# Designing a nanobody against an ArsR family regulator

The target is an ArsR family transcriptional regulator from Ewingella.

Target sequence: MNENDIFKALADPTRRAIFDKLVAGSMNASALREGMPITQSAMSQHLAVLRNAHLIREEKQGRFVNYDVDPDGVALIAQWLAKYRAFWPERIDSLKTLLKDME

Starting nanobody, numbered sequentially along the chain: QVQLVESGGGLVQPGGSLRLSCAASGFTFDDYTMNWYRQVPGQGLEWVTSIKVDGSTRYADSVKGRFTVSRDNPKSTVSLQMNSLKPEDTGVYYCMAGTLVLGLERHWGQGTQVTVSS

A model of the two together, with the target as the first chain:
Amino acid sequence: MNENDIFKALADPTRRAIFDKLVAGSMNASALREGMPITQSAMSQHLAVLRNAHLIREEKQGRFVNYDVDPDGVALIAQWLAKYRAFWPERIDSLKTLLKDME
Amino acid sequence: QVQLVESGGGLVQPGGSLRLSCAASGFTFDDYTMNWYRQVPGQGLEWVTSIKVDGSTRYADSVKGRFTVSRDNPKSTVSLQMNSLKPEDTGVYYCMAGTLVLGLERHWGQGTQVTVSS
């Protein structure tokens, strides 16, 4: 498990959308497909890529399979961001105001 | 102290309506996606609906068109309007707040019982 695998998996906009849904809460593949113009087969392939990158995991509830974020993958993303903490604005509201002035 | 407190559950006849409410405290509500889950007899915990920080919503196919989720950020509450209730909607409904701000954080309520009796 490494940063390269995570970035490759998240380079795809569909896989980022799937991951975002799972950050909000665990759900099954049918719920993940809601609002996405992809087949069940395509969803299964996306889920496999995310699982192999250790970004998501399967949770079994009897005969049902739910997906959730993998804490190990989340920790690696957090570690990657933490390397650049010096660039995090101390006052996020001030940065939002400046960005509005630029648009 | 983080708290999520659900209310509004009860006994209702098929075709009836209920409005669930979830009051949140102890965290920055505006940074969280709010979710409703249910524990249905004979099934595992099932995702029902989500409402993101920006107000966008998603619904499970089984409730789409019948349930409406809303949030009131100033009051730190999320609500679930449940119409055209069916016996298969019977279960314990949980409110859950999730975010990735500074790591994965999830807070669960204690649940409120909804019983749809034919």

All structures and outcomes here are computed predictions, untested by experiment.

## Round 1: p.Gly98Ser and p.Arg106Leu

Problem: What would you expect p.Gly98Ser and p.Arg106Leu, both in CDR3, to do to binding?

Solution: Weaken it, the prediction says. The pair adds a hydroxyl and removes a positive charge, but neither design has a reliable placement on the target, so contacts cannot explain the loss. The starting design stays.

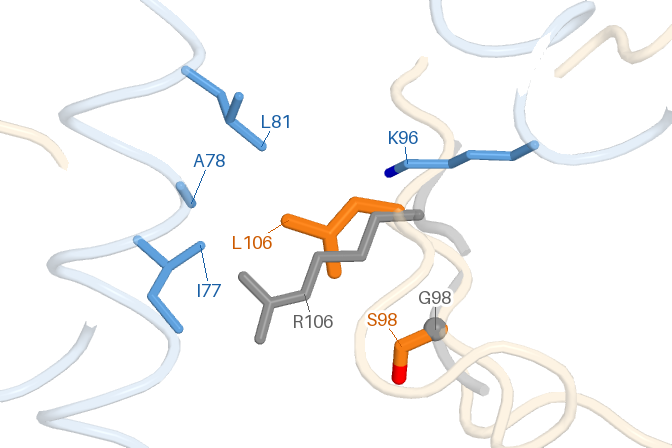
Substitutions p.Gly98Ser and p.Arg106Leu near target Ile77, Leu81 and Lys96, with the old binder overlaid on the new pose (old side chains gray, new orange, target blue). Throughout, dashed lines are the polar contacts of just the one model drawn; the discussion ignores those that don't recur across predictions.

## Round 2: p.Gly98Tyr and p.Leu104Phe

Problem: With p.Gly98Tyr and p.Leu104Phe, does the nanobody hold onto the target as well as before?

Solution: No, it is predicted to hold less well. Two aromatic rings in CDR3 leave the pose uncertain, with no dependable contacts to interpret. Both are dropped.

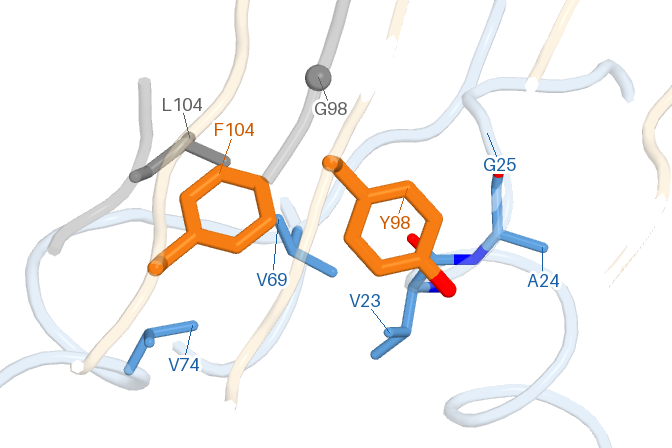
Substitutions p.Gly98Tyr and p.Leu104Phe near target Val23, Ala24, Val69 and Val74.

## Round 3: p.Gly98Phe and p.Leu104Gly

Problem: Does binding get better or worse with p.Gly98Phe and p.Leu104Gly?

Solution: Worse, by prediction. Adding bulk at one CDR3 position and stripping it from another still gives no trustworthy pose, so the cause is unclear. Neither is kept.

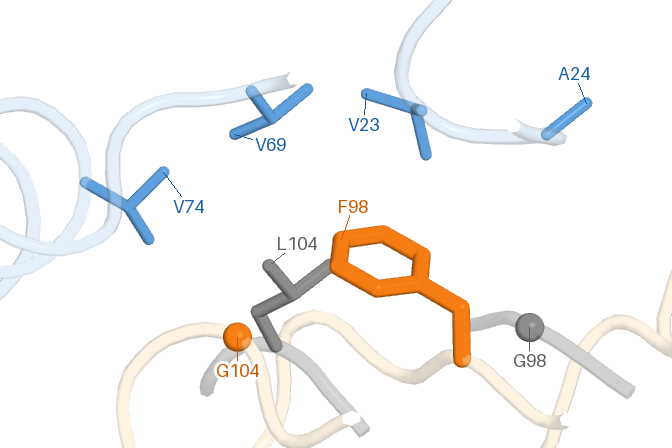
Substitutions p.Gly98Phe and p.Leu104Gly near target Val23, Ala24, Val69 and Val74.

## Round 4: p.Leu102Met

Problem: What, if anything, should p.Leu102Met do to binding strength?

Solution: Probably nothing, as modelled. One hydrophobic CDR3 side chain replaces another, and the placement remains unresolved. The starting design is still the best design so far.

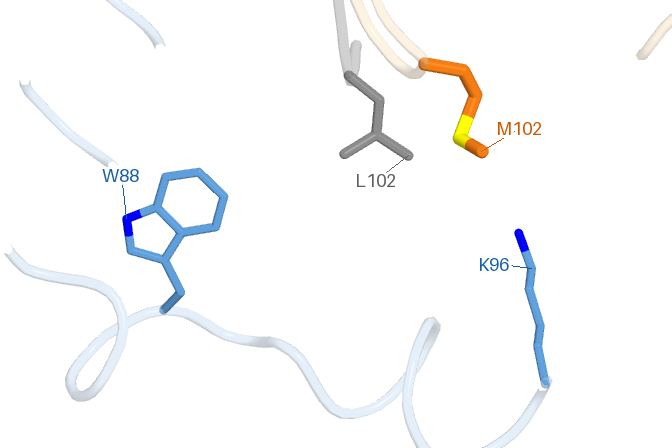
Substitution p.Leu102Met near target Trp88 and Lys96.

## Round 5: p.Gly98Lys

Problem: Does the p.Gly98Lys variant hold on as well as before?

Solution: Yes, and it is predicted to hold far better. A well-defined pose appears. Where glycine has no side chain, binder Lys98 forms a salt bridge with target Asp68, hydrogen bonds to the backbone of target Leu22 and rests against target Val23. Its long stem and charged tip seem to tie a target helix and strand to one CDR3 anchor. This becomes the best design so far.

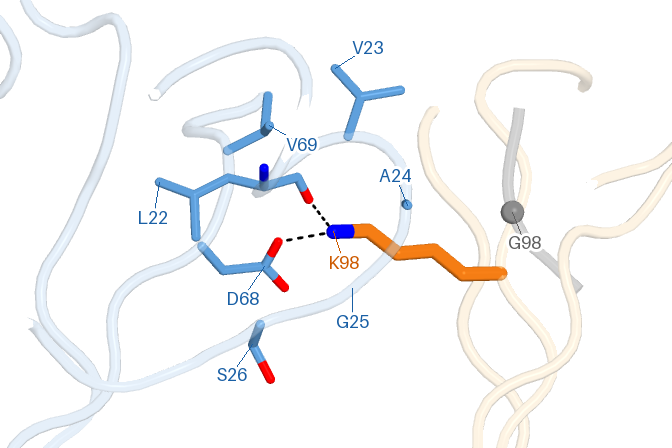
Substitution p.Gly98Lys near target Leu22, Val23 and Asp68.

## Round 6: p.Arg106Tyr

Problem: Is binding better or worse with p.Arg106Tyr?

Solution: Much worse, the model predicts. In CDR3, Arg106 makes salt bridges with target Glu59 and Asp68, despite the like charge of target Arg57 nearby. Tyrosine manages only a hydrogen bond to Asp68, apparently a poor substitute for a positive charge between two acids. Arginine stays.

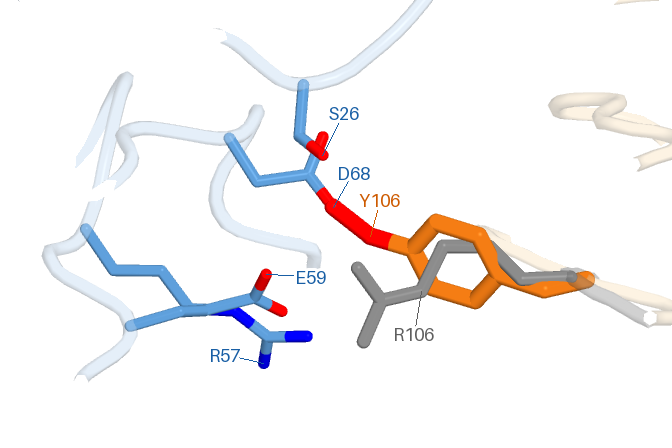
Substitution p.Arg106Tyr near target Arg57, Glu59 and Asp68.

## Round 7: p.Lys98Tyr

Problem: What would you expect p.Lys98Tyr to do to binding?

Solution: Weaken it greatly, by prediction. The pose becomes uncertain again. A neutral, rigid ring cannot reproduce the lysine's salt bridge with target Asp68, and may fit badly beside target Leu22 and Val23. Lysine stays.

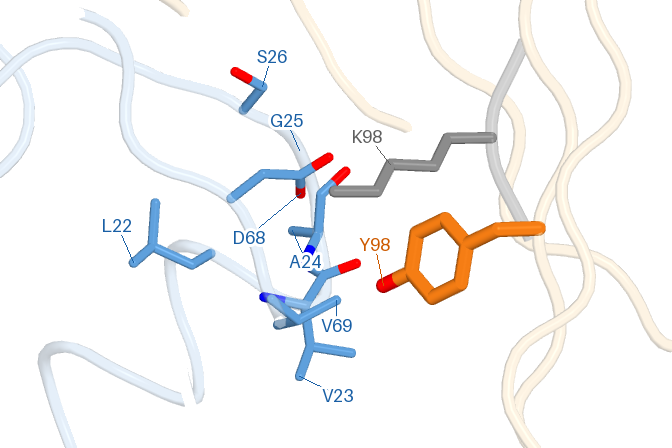
Substitution p.Lys98Tyr near target Leu22, Val23 and Asp68.

## Round 8: p.Asn35Val and p.Leu104Tyr

Problem: Does the grip hold up with p.Asn35Val in CDR1 and p.Leu104Tyr in CDR3?

Solution: No, the predicted grip is weaker. Valine loses the asparagine's hydrogen bond to the backbone of target Ala24, only grazing Ala24 and Gly25. Tyr104 gains a hydrogen bond to target Asp68 and keeps the leucine's contact with target Pro71, but gives up Val69 and Val74.

Elsewhere, binder Ser50 engages target Ala24, binder Leu100 reaches target Val69, and binder Tyr37 stops packing against target Ser26. Either substitution could be responsible, and both are dropped.

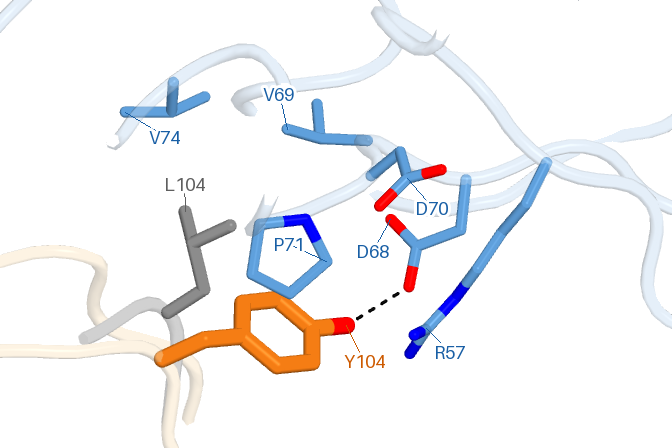
Substitution p.Leu104Tyr near target Asp68, Val69, Pro71 and Val74.

## Round 9: p.Leu100Ile

Problem: With p.Leu100Ile, is the nanobody's grip on the target tighter or looser?

Solution: Most likely neither, as computed. Both CDR3 side chains lean on target Val23, which seems to accept either branching pattern. Leucine is retained.

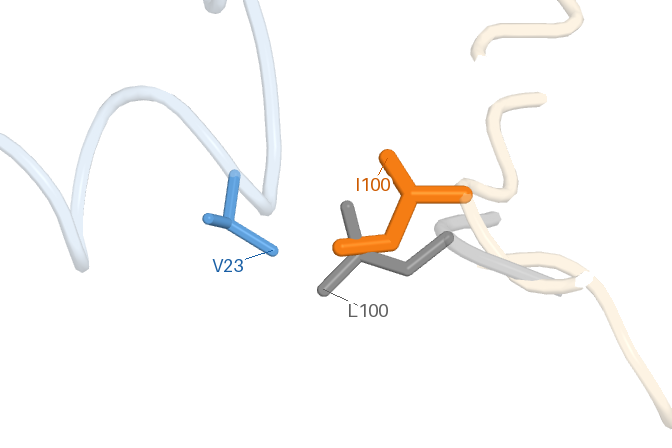
Substitution p.Leu100Ile beside target Val23.

## Round 10: p.Ser50Val and p.Lys98Met

Problem: What should p.Ser50Val and p.Lys98Met do to binding strength?

Solution: Reduce it sharply, the prediction says, and no reliable pose survives. Ser50 in CDR2 only brushes target Ala24 before the change. Methionine at 98 has much of lysine's reach but no charged tip for target Asp68 or the Leu22 backbone. That is a plausible cause, though the valine may contribute. Neither is kept.

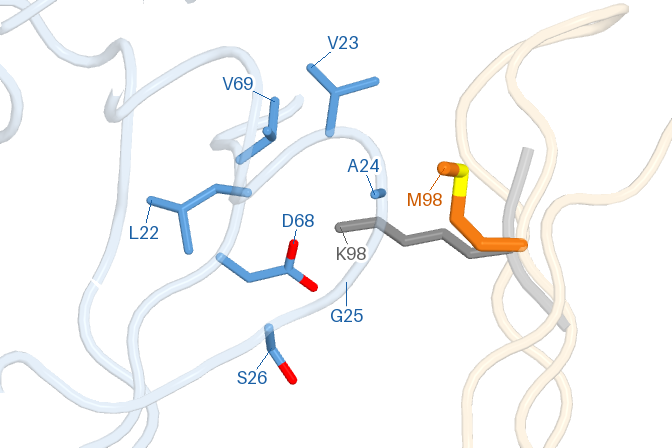
Substitution p.Lys98Met overlaid on the earlier pose, near target Leu22, Val23 and Asp68.

## Round 11: p.Tyr59Gln

Problem: Does the p.Tyr59Gln variant hold on as well as before?

Solution: Yes, about as well in the model. Both residues at this CDR2 position make only glancing contact with target Glu34, so there is probably little to gain or lose. Tyrosine stays.

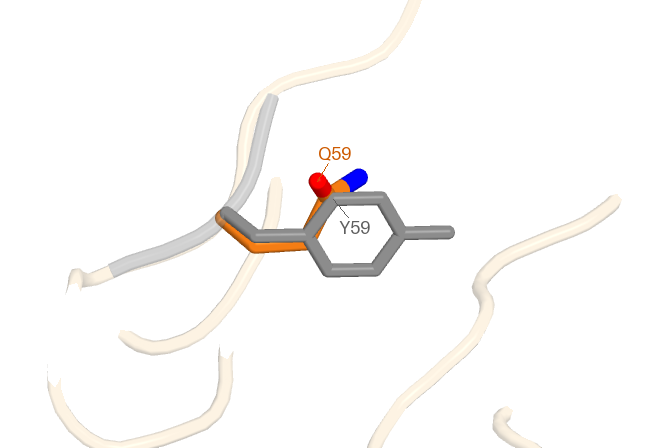
Substitution p.Tyr59Gln, with no target residue near enough to draw.

## Round 12: p.Arg106Lys

Problem: Does binding get worse or better with p.Arg106Lys?

Solution: Better, by prediction. Lysine keeps both salt bridges, to target Glu59 and Asp68, while the close approach to target Arg57 disappears. Its smaller charged group plausibly preserves the attraction with less repulsion. This is now the best design so far.

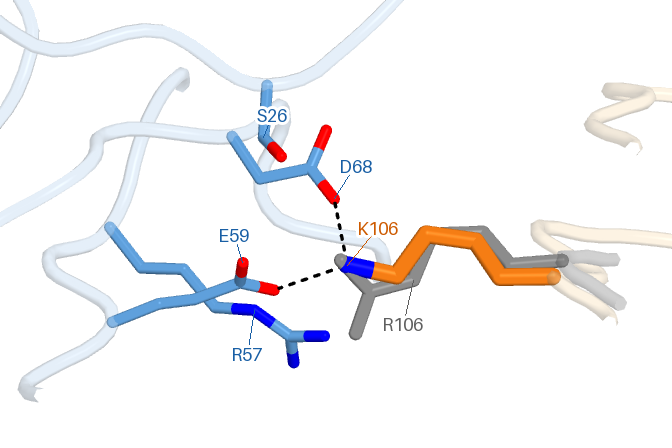
Substitution p.Arg106Lys near target Arg57, Glu59 and Asp68.

## Round 13: p.Lys98Gly

Problem: What would you expect p.Lys98Gly to do to binding now?

Solution: Weaken it greatly, as modelled. Returning to glycine removes the links to target Asp68 and the Leu22 backbone, and the placement turns unreliable. Binder Lys106 evidently cannot compensate, so Lys98 stays.

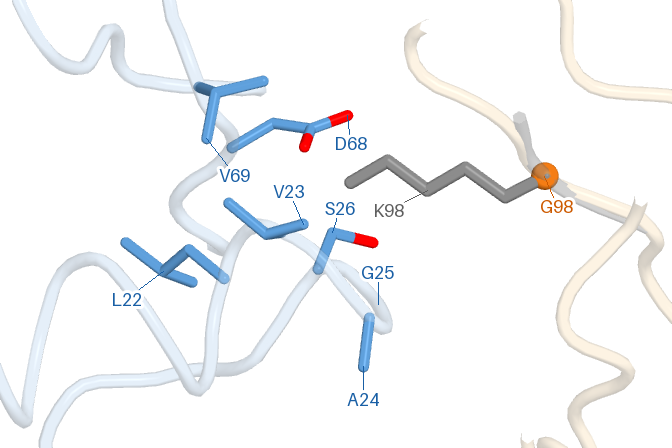
Substitution p.Lys98Gly overlaid on the earlier pose, near target Leu22, Val23 and Asp68.

## Round 14: p.Asn35Gln and p.Arg58Tyr

Problem: With p.Asn35Gln and p.Arg58Tyr, does the nanobody hold on as well?

Solution: No, its predicted hold is far weaker, with no settled pose. Beforehand, Asn35 hydrogen bonds to the backbone of target Ala24, and Arg58 in CDR2 lies against target Lys21. Glutamine's extra carbon may misplace the amide, but the two effects cannot be separated. Both are dropped.

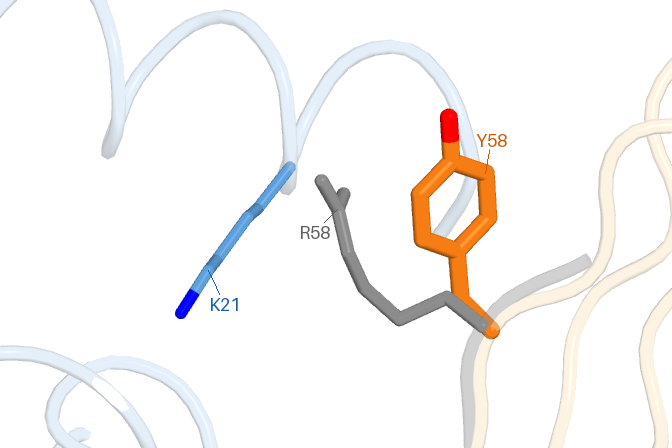
Substitution p.Arg58Tyr overlaid on the earlier pose, beside target Lys21.

## Round 15: p.Thr33Met and p.Arg58Phe

Problem: Is binding better or worse with p.Thr33Met and p.Arg58Phe?

Solution: Most likely neither, the model says. In CDR1, Met33 adds target Val23 to the threonine's Ala24 contact. Phe58 covers target Asp20 and Ala24 as well as Lys21.

Binder Trp47 and Ser50 gain packing on target Ala31 and Ala24 respectively, and binder Lys52 pairs with target Asp20. However, binder Tyr37 loses its hydrogen bond to target Ser26, and binder Leu100 leaves target Val23. The changes may simply cancel, and the pair is not kept.

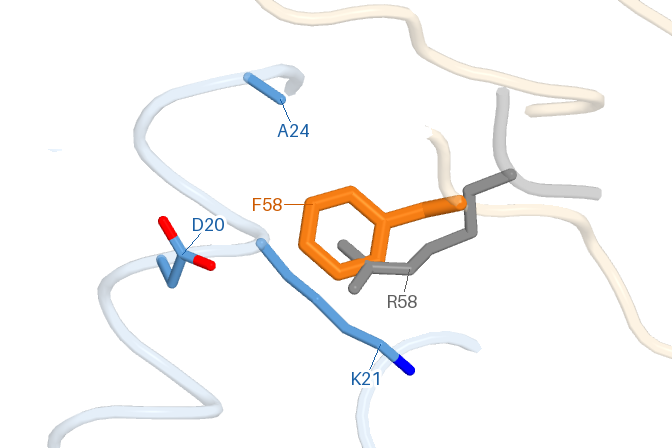
Substitution p.Arg58Phe near target Asp20, Lys21 and Ala24.

## Round 16: p.Leu104His

Problem: What, if anything, should p.Leu104His do to binding?

Solution: Probably nothing, by prediction. Histidine keeps the leucine's contact with target Pro71 and adds a hydrogen bond to target Asp68. That acid already has two lysine partners, so a third contact may offer little. Leucine stays.

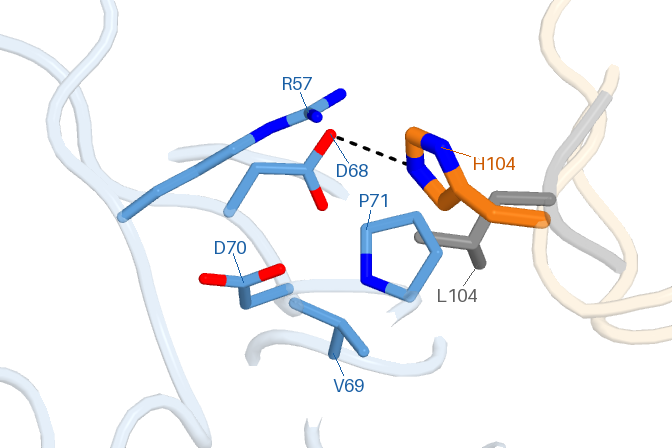
Substitution p.Leu104His near target Asp68, Val69 and Pro71.

## Round 17: p.Thr33Ile and p.Lys52Arg

Problem: Does the variant with p.Thr33Ile and p.Lys52Arg hold on as well as before?

Solution: Yes, and it is predicted to hold better. Ile33 packs against target Val23 and Ala24, where threonine meets only Ala24. In CDR2, Lys52 just skims target Ala24, whereas arginine forms a salt bridge with target Asp20 and a hydrogen bond to its backbone. Both changes suit their neighbors chemically, but neither can claim the gain alone. Both join the best design so far.

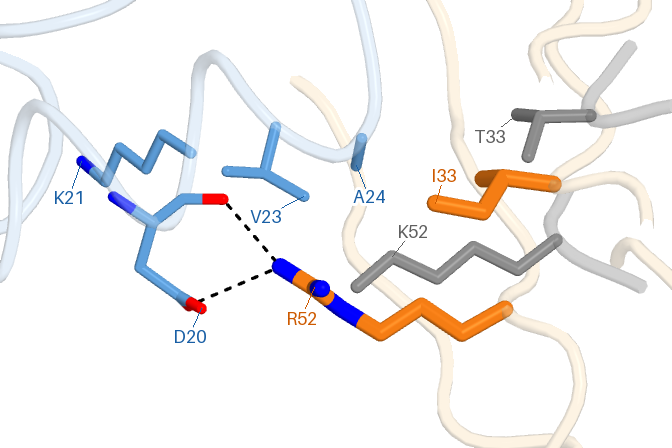
Substitutions p.Thr33Ile and p.Lys52Arg near target Asp20, Val23 and Ala24.

## Round 18: p.Asp31Glu and p.Asn35Gln

Problem: Does binding get better or worse with p.Asp31Glu and p.Asn35Gln, both in CDR1?

Solution: Much worse, by prediction, and the pose is no longer dependable. Binder Asp31 has no stable target contact to lose, so suspicion falls on Asn35 and its bond to the target Ala24 backbone. Glutamine there has twice accompanied a large loss, though never on its own. Both are dropped.

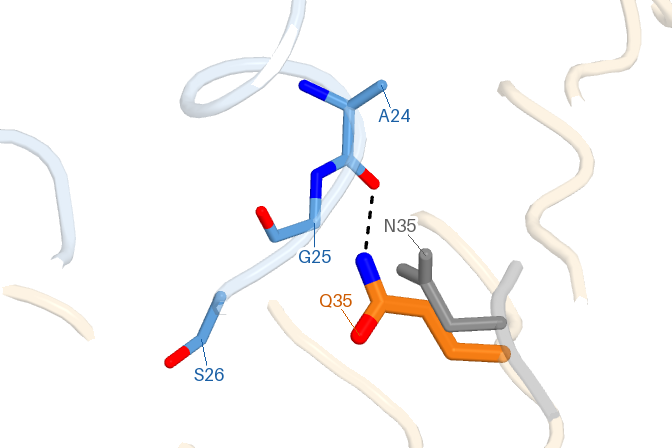
Substitution p.Asn35Gln near target Ala24, Gly25 and Ser26.

## The final design

The best design overall comes from round 17 and carries p.Thr33Ile, p.Lys52Arg, p.Gly98Lys and p.Arg106Lys. It has a confidently modelled interface and is predicted to bind far better than the start.

Final sequence: QVQLVESGGGLVQPGGSLRLSCAASGFTFDDYIMNWYRQVPGQGLEWVTSIRVDGSTRYADSVKGRFTVSRDNPKSTVSLQMNSLKPEDTGVYYCMAKTLVLGLEKHWGQGTQVTVSS

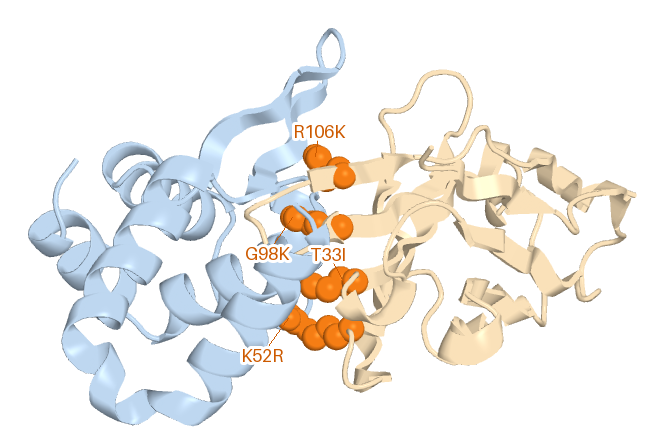
The final complex, with the target pale blue, the binder pale orange and side chains that differ from the start as orange spheres.

## What this target wants from a binder

Above all, the predictions favor lysine at binder position 98, reaching target Asp68 and the Leu22 backbone. They also favor a positive charge at binder 106 for target Glu59 and Asp68, with lysine preferred to arginine beside target Arg57.

Along the target helix, they favor the combination of hydrophobic Ile33 against target Val23 and Ala24 with positive Arg52 at target Asp20. Binder Arg58 also pairs with Asp20 in the final model, and the short amide of binder Asn35 bonds to the Ala24 backbone. The framework contributes too: Tyr37 hydrogen bonds to target Ser26, Trp47 rests on target Met27, and the backbones of Leu45 and Asp61 bond to target Gln61 and Glu34 respectively.

There is some freedom at binder 100 (leucine or isoleucine against target Val23), at 104 (leucine or histidine against target Pro71) and at the peripheral position 59. The predictions argue against uncharged residues at 98 or 106 and, more tentatively, against replacing Asn35, since every pair of substitutions that does so fares worse.